# Designing a minibinder against an SMI1/KNR4 family protein

Our target was an SMI1/KNR4 family protein from Streptomycetaceae.

Target sequence: MAEETIRSFERQHGVRLPGSYRAFVKEVADGGAGPDHGVLGLDEQVDEEDALHQLREEDRHAGFLAAPFPHTDAWPGPGREGSVEYSVQGSLVLGEQGCGTFSRLVVTGRNAGQVWTDDPVWGGLTPGPDFRAWYTAGLAVG

Starting binder: SDPELEALFAELQEILKELRPPTAERIDRAARFNMRFPGRSLSVKRWVMRTLIRIAREARAAQ

Folding the sequences together gives this model.
């Protein structure tokens, strides 16, 4: 993806993309092959009936990506949560893992650059590695 | 207060009456959480509720 296109996205949403992900999108690919069912392109078109469409549209709302992602620890699900309220603000969906779970890239906040597992159906949010480590590990398995 | 989300929740509650208690309870908890939490758009909430309905129907068919 061209540097100016990346900068335009960053200006539009008021963010700086995490360095490992930004380098990937610029130098390697904007979406395509990757862990699980692949990596969704930053502006890739997704069928309106696809779950990824709904999640993508949510994270593109004004101010959503710029708001700090509030979690530092796993959010274990309804009835077992601590004091931090469930939120996926400050993150963008990277792709699906299958079985109703998704990989999300933290964009804004203390954990920017980490790839978390989101389970919107059953409720759950689990920390994971930095994007580079996450992507590299997925390639090594496959 | 979303009429579509309310209708989906009601539909799910009818299916849950036909499920074994452990399964019905787990799905009900997820559905009630989906209705309440503020950090998700209505379109995602509707998708989640439709998914829970599909899961409930499959569970009913399997028992």
């Amino acid at each position: 993806m061209a540097e100016e296109t990346i900068r335009s996205f960053e200006r539009q949403h008021g963010v700086r993309l995490p360095g490992s992900y930004r380098a990937f999108v610029k130098e390697v690919a904007d979406g395509g092959a990757g862990p699980d069912h692949g990596v969704l392109g930053l502006d890739e078109q997704v069928d309106e009936e696809d779950a990824l469409h709904q999640l993508r549209e949510e994270d593109r709302h004004a101010g959503f990506l710029a708001a700090p992602f509030p979690h530092t620890d796993a959010w274990p699900g309804p009835g077992r949560e601590g004091s931090v309220e469930y939120s996926v603000q400050g993150s963008l969906v990277l792709g699906e893992q299958g079985c109703g779970t998704f990989s999300r890239l933290v964009v804004t906040g203390r954990n920017a650059g980490q790839v978390w597992t989101d389970d919107p159906v059953w409720g759950g949010l689990t920390p994971g590695p930095d994007f580079r480590a996450w992507y590299t590990a997925g390639l090594a398995v496959g | 207060s979303d009429p579509e989300l309310e209708a989906l929740f009601a539909e799910l509650q009818e299916i849950l009456k036909e499920l074994r208690p452990p399964t019905a309870e787990r799905i009900d908890r997820a559905a009630r959480f989906n209705m309440r939490f503020p950090g998700r758009s209505l379109s995602v909430k509707r998708w989640v509720m439709r998914t829970l309905i599909r899961i409930a129907r499959e569970a009913r068919a399997a028992q």

Nobody measured binding here: every structure and outcome came from a model that predicts protein structure.

## The binder's loop and its flanking helices

Let's begin with R40I, which was predicted to bind far worse than the starting design. From a loop in the binder, R40 had formed salt bridges with the target's E58 and D118, and had both rested against target Y86 and hydrogen-bonded to it. Isoleucine merely grazed E58. A short, branched hydrocarbon has no charge or hydrogen-bond donor to offer, so losing that polar network was the likely cost. The starting design remained the parent, meaning the best design so far, on which each new candidate was built.

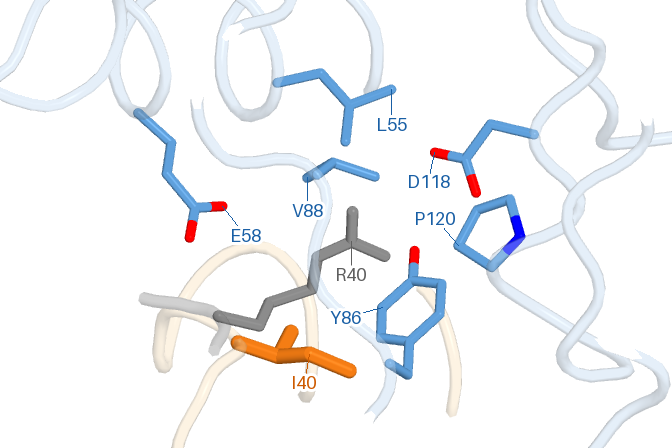
Binder substitution R40I, with the old side chain in gray, the new one in orange, and target residues including E58, Y86 and D118 in blue. In every panel, a dashed line is a polar contact in that particular model; a bond that most other predictions lack is treated as absent in the text.

Next came F33W/P38V/V44W, and the modelled interface deteriorated sharply. In the parent, F33 on helix 2 lay against the target's W75, P78 and Y86, loop residue P38 brushed target E85, and V44 on helix 3 met target Q54 and L55. The candidate could not be placed reliably on the target. Two bulky tryptophans may have crowded the surface, but we couldn't single out any substitution.

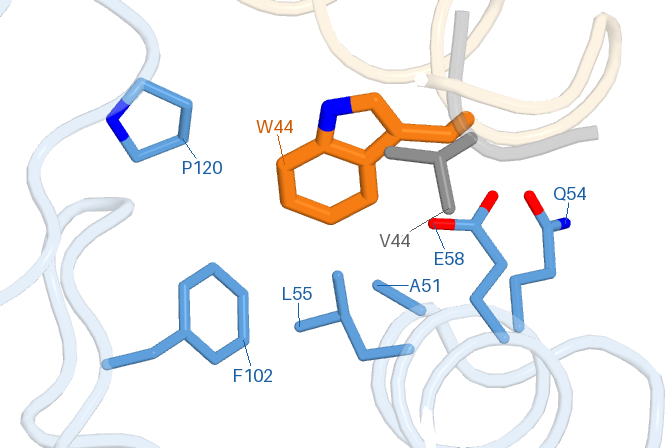
V44W on the binder, with target residues including Q54, L55 and E58.

F33V/S41F/V44M came out far behind in the prediction. It removed the aromatic ring at binder position 33, lengthened the side chain at 44, and put a large ring in the loop, where S41 had nestled against target E58 and made a backbone hydrogen bond with it. No trustworthy arrangement emerged, so a mismatch in shape was only a plausible guess.

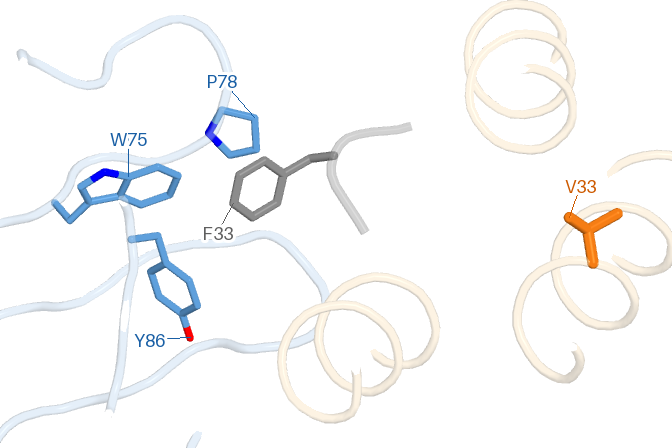
F33V beside target W75, P78 and Y86, with the candidate overlaid on the parent's pose.

## Helix 3 and the neighbouring contacts

The single substitution T51Y was predicted to improve binding, and it became the parent. Threonine on helix 3 had touched target V121; tyrosine kept that contact and reached target G100 too. Glycine leaves its backbone exposed, which may have given the flat ring somewhere to lie. Elsewhere, binder R40 picked up target V88, while binder W47 lost target P120 and binder I55 lost target W122, so the change went beyond one added contact.

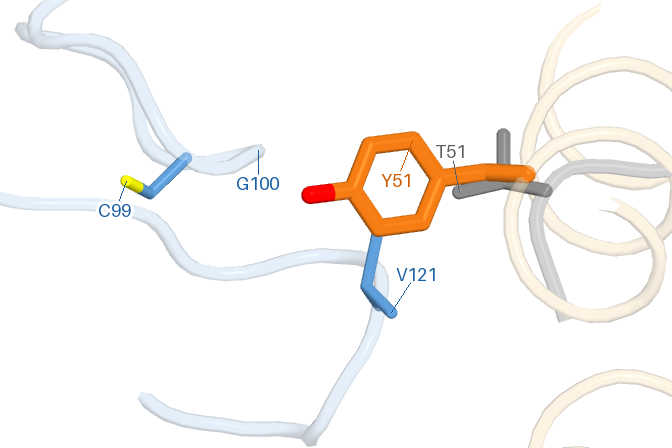
Binder T51Y alongside the target's C99, G100 and V121.

On that parent, F33Y/V48N was expected to reduce affinity greatly. It added a hydroxyl to the ring facing target W75, P78 and Y86, and put a polar amide on helix 3 where valine had met target P120. Burying polar groups without partners is costly, and either substitution might have done so. The model gave no dependable placement in which to check.

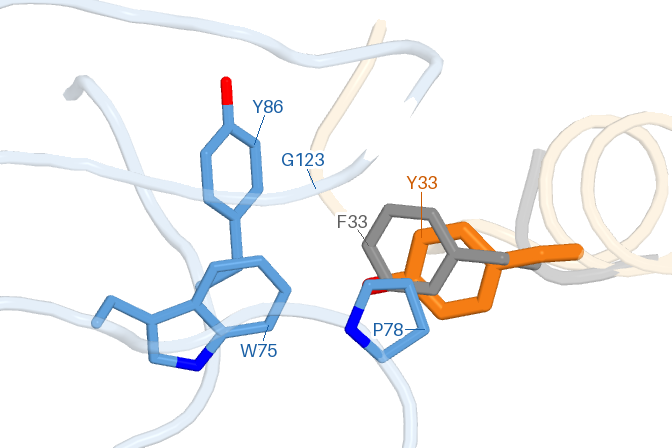
F33Y on the binder, among target W75, P78, Y86 and G123.

With I27V/R40E/L52K, predicted binding was much worse. The binder's I27, on helix 2, had leaned on target W122, and its L52, on helix 3, on target V121 and W122. The candidate trimmed the first, gave the second a charge, and reversed the charge facing target E58 and D118. Repulsion and poorer hydrophobic packing were both reasonable suspects, though the complex was too uncertain to inspect.

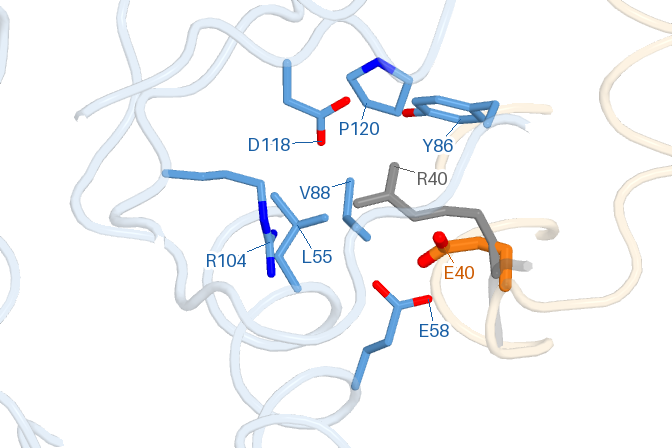
R40E near target E58, R104 and D118, with the candidate superimposed on the parent's pose.

Then R40L/S43H fell well behind the parent in the prediction, again without a credible pose. Leucine could not supply arginine's salt bridges to target E58 and D118, and histidine replaced a helix 3 serine that had hydrogen-bonded to target Q54. The result echoed R40I, although the histidine could also have contributed.

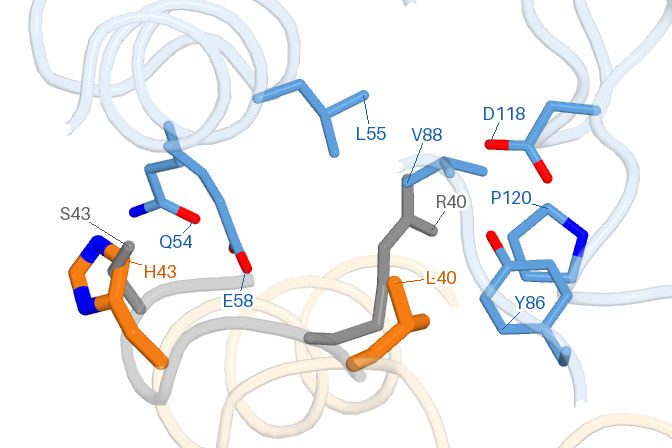
Binder substitutions R40L/S43H, with target residues including Q54, E58, Y86 and D118.

R26L/V44I/W47F was predicted to impair binding severely. In the parent, R26 on helix 2 lay along target W122, V44 fitted against target Q54, L55 and E58, and W47 on helix 3 spanned target A51, F102 and V121. Perhaps phenylalanine was too small to cover that patch, or isoleucine too large for valine's place. With the binder's position unresolved, we couldn't separate those ideas from the loss of R26.

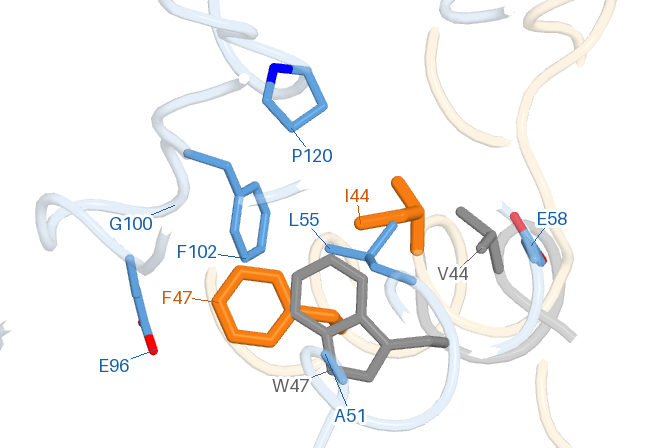
W47F and V44I on the binder, with target residues including A51, L55, E58 and F102.

L52R on its own made the modelled interface deteriorate drastically, leaving no convincing docked structure. Leucine had offered a nonpolar surface to target V121 and W122. Arginine brought a longer side chain whose charged tip is costly to remove from water. Since nothing else was substituted, we could reasonably infer that this position preferred a hydrophobic residue.

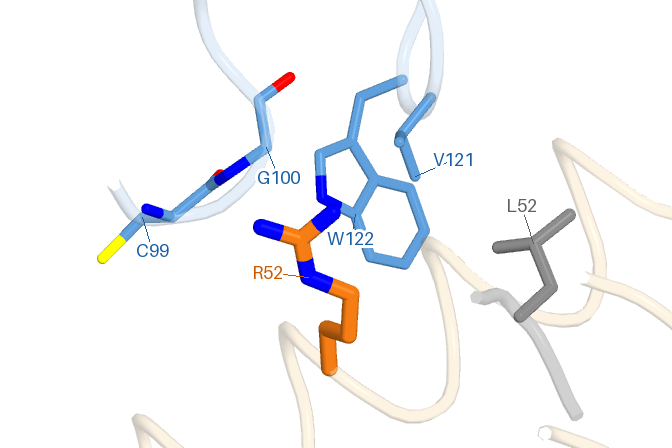
L52R with target C99, G100, V121 and W122, shown with the candidate laid over the parent's pose.

## Helix 2 and the loop beside target Y86

I27F/F37W/S43L was predicted to bind worse than the parent, which still carried only T51Y. Binder position 27 kept its contact with target W122. In the loop, F37 had touched target Y86, and tryptophan added target W75 and E85 plus a hydrogen bond to the Y86 backbone. But leucine at 43 gave up the hydrogen bond to target Q54.

Binder R40 also traded its E58 salt bridge and V88 contact for contacts with target P120, while binder S41 gained a hydrogen bond to target E58. The new interactions apparently did not repay what was disturbed.

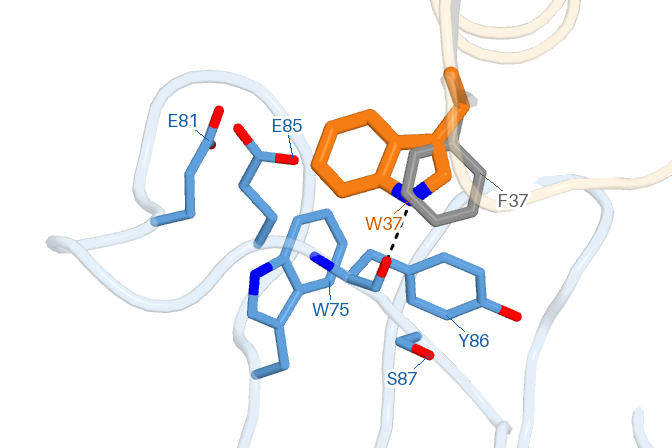
Binder F37W with target residues including W75, E85 and Y86.

P22D came out behind in the prediction. Neither proline nor aspartate at this helix 2 position made lasting contact with the target. Yet binder R40 lost its salt bridge to target E58, its hydrogen bond to Y86 and its contact with V88, and both it and binder W47 engaged target P120. Replacing a rigid proline might have shifted the helix, but local contacts offered no explanation.

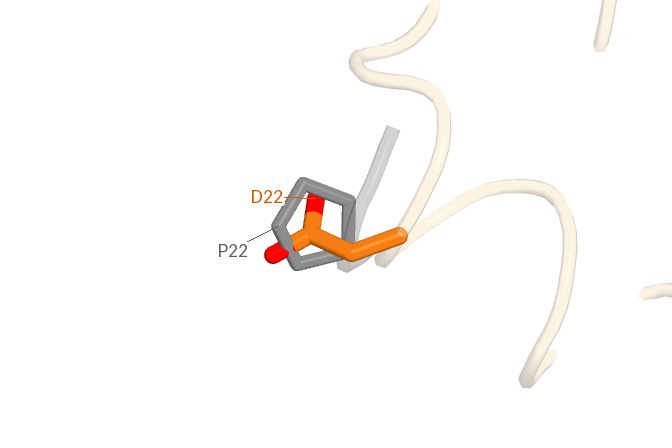
P22D on the binder, with no target residue near enough to be drawn.

For F33S/R40T, the expected loss of affinity was large. Small hydroxyl-bearing side chains replaced both the ring against target W75, P78 and Y86 and the arginine that reached target E58 and D118. Presumably neither was long enough to do the old job, and the model could not settle on a placement.

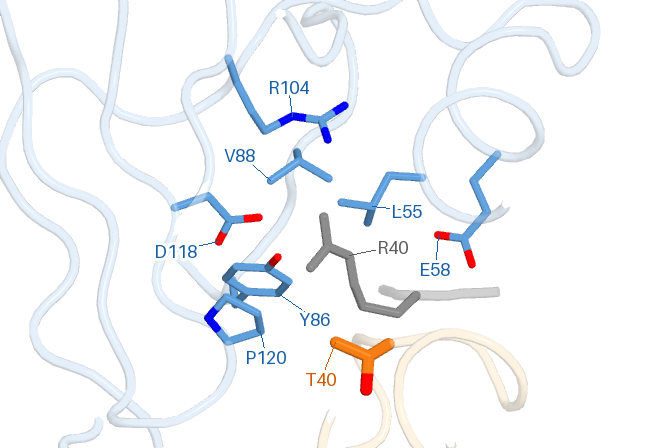
R40T on the binder, with target residues including E58, Y86 and D118.

Now consider R40K, which was predicted to bind far worse despite keeping the positive charge. Lysine touched target P120 and hydrogen-bonded to its backbone, but reproduced neither the salt bridges to target E58 and D118 nor the hydrogen bond to Y86. Binder F33 lost its Y86 contact as well. Charge alone was evidently insufficient: arginine's flat guanidinium group can donate hydrogen bonds to several partners across a broad edge, and this site probably needed that geometry.

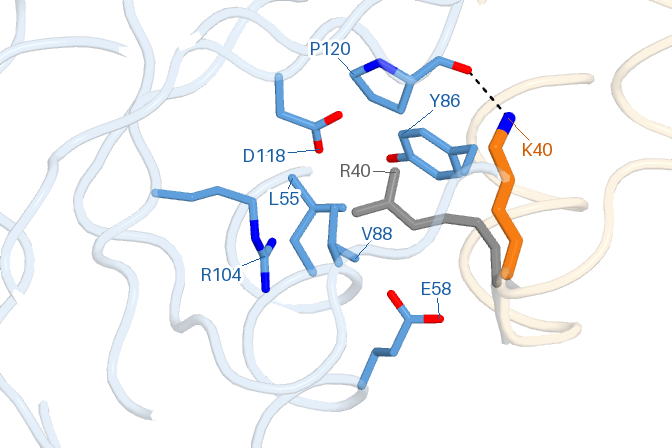
Binder R40K among target residues including E58, Y86, D118 and P120.

With N34H/F37N, the modelled interface improved, and both substitutions joined T51Y in the parent. On helix 2, N34 had had no stable partner, whereas histidine hydrogen-bonded to the backbone of target P120 and V121. Asparagine at 37 only skimmed target Y86, where phenylalanine had packed. Binder R29 and W47 regained target P78 and P120 respectively, and binder I27 lost target W122. The new hydrogen bonds were a tempting explanation, but the gain belonged to the pair.

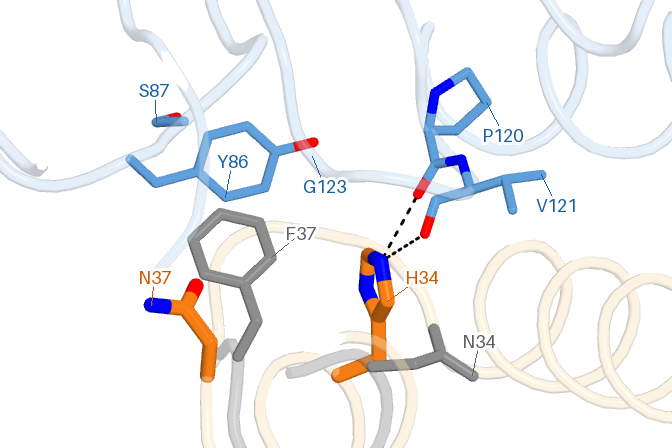
N34H/F37N on the binder, with target residues including Y86, P120 and V121.

R20P/R26K/H34A left predicted binding about the same, so the parent stayed. Loop position 20 had no steady contact before or after, and lysine at 26 lay against target W122 as arginine had. Alanine gave up histidine's hydrogen bonds. Meanwhile, binder F33 gained target G123 and binder N37 settled against target Y86, as the recently recovered R29 and W47 contacts disappeared. The histidine's bonds thus seemed dispensable, unless the other changes compensated.

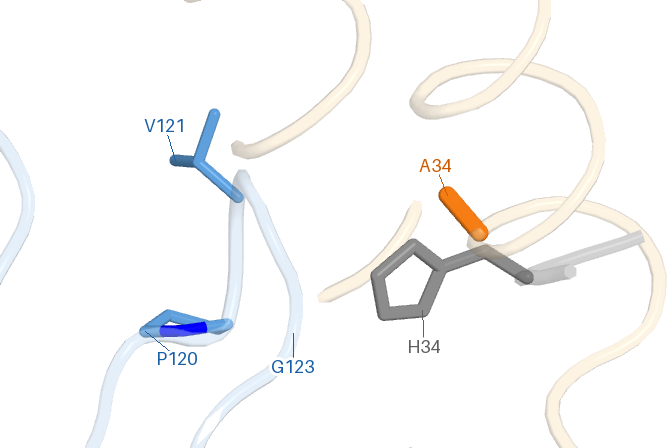
Binder H34A beside target P120, V121 and G123.

H34N/P38K/M49F was expected to enhance affinity, and it took over as parent. Restoring asparagine at 34 removed the hydrogen bonds to the target backbone. Lysine in the loop only brushed target E85, and position 49 on helix 3 had no persistent target contact with either side chain.

A salt bridge appeared between binder R36 and target E81, while binder R29 and W47 let go of target P78 and P120. Extra positive charge near those glutamates may have helped, as might altered packing inside the binder, but no individual substitution could take the credit.

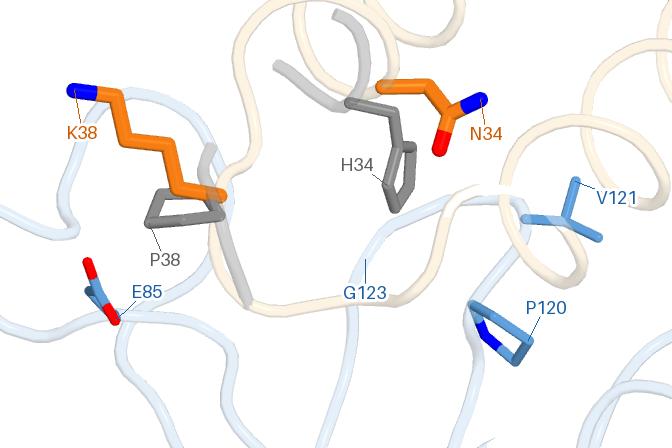
H34N and P38K on the binder, with target E85, P120, V121 and G123.

## The target-facing sides of helices 2 and 3

A30Y/F33H/V44D was predicted to impair binding heavily. On helix 2, a bulky tyrosine replaced the alanine tucked against target W122, and a more polar ring replaced F33. On helix 3, aspartate put a negative charge where valine had touched target Q54, L55 and the acidic E58. Crowding, weaker packing and repulsion were all possible, with no reliable structure to decide among them.

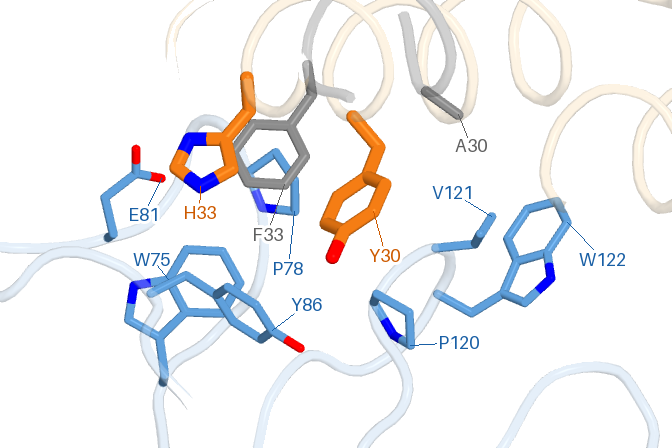
Binder F33H and A30Y, with target residues including W75, P78, Y86 and W122.

V44I/Y51T trailed the parent in the prediction. Isoleucine retained target Q54 and L55 but lost E58, and threonine retained target V121 but lost G100. Binder R40 also stopped packing against target E58, although binder R29 and W47 recovered target P78 and P120. From this candidate alone, either substitution could have been responsible.

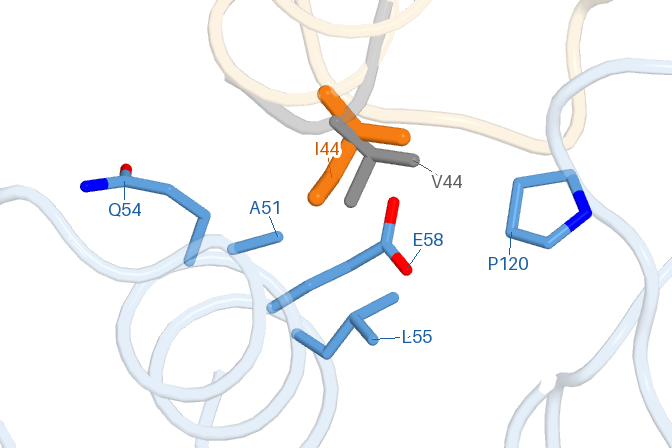
V44I on the binder, with target residues including Q54, L55 and E58.

Y51T alone made little difference to predicted binding, and the parent was kept. The contact with target G100 went, while binder W47 regained target P120, perhaps in compensation. So the tyrosine's earlier advantage apparently depended on the surrounding sequence. The comparison also pointed to V44I as the liability in the previous candidate, at least alongside T51.

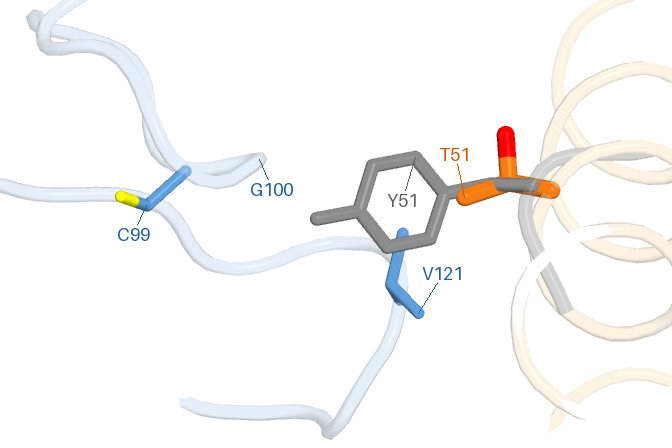
Binder Y51T next to target C99, G100 and V121.

## The interface as a whole

The best design overall carried F37N/P38K/M49F/T51Y, with position 34 back at its original asparagine. It was predicted to bind far better than the start, and its interface was modelled with confidence.

Final binder: SDPELEALFAELQEILKELRPPTAERIDRAARFNMRNKGRSLSVKRWVFRYLIRIAREARAAQ

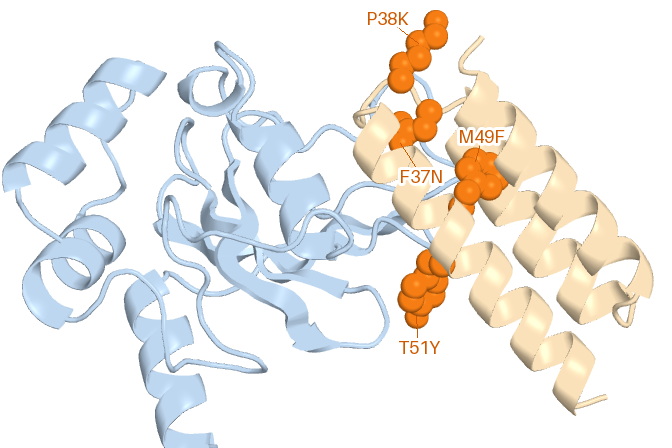
The whole final complex, with the target in pale blue, the binder in pale orange, and side chains that differ from the start as orange spheres.

So what did this target want from a binder? Most clearly, the predictions favored arginine at binder position 40, linking target E58, D118 and Y86. Every candidate that replaced it fell far behind, even with lysine. They also favored hydrophobic leucine over arginine at 52, against target V121 and W122, a patch that the binder's R26, I27, A30, V48 and I55 helped to cover.

Compact valine was preferred at binder position 44, beside target Q54, L55 and E58. The predictions supported keeping aromatic F33 against target W75, P78 and Y86, and the broad W47 ring against target A51, F102 and V121, though those two were only ever changed in combinations. Binder positions 34 and 51 were more forgiving, and N37, K38 and F49 were favored only as parts of combined substitutions.

The things to avoid, by these predictions, were disturbing the R40 network, putting charged or polar groups into the hydrophobic contacts, and probably adding bulk where small side chains already sat against the target.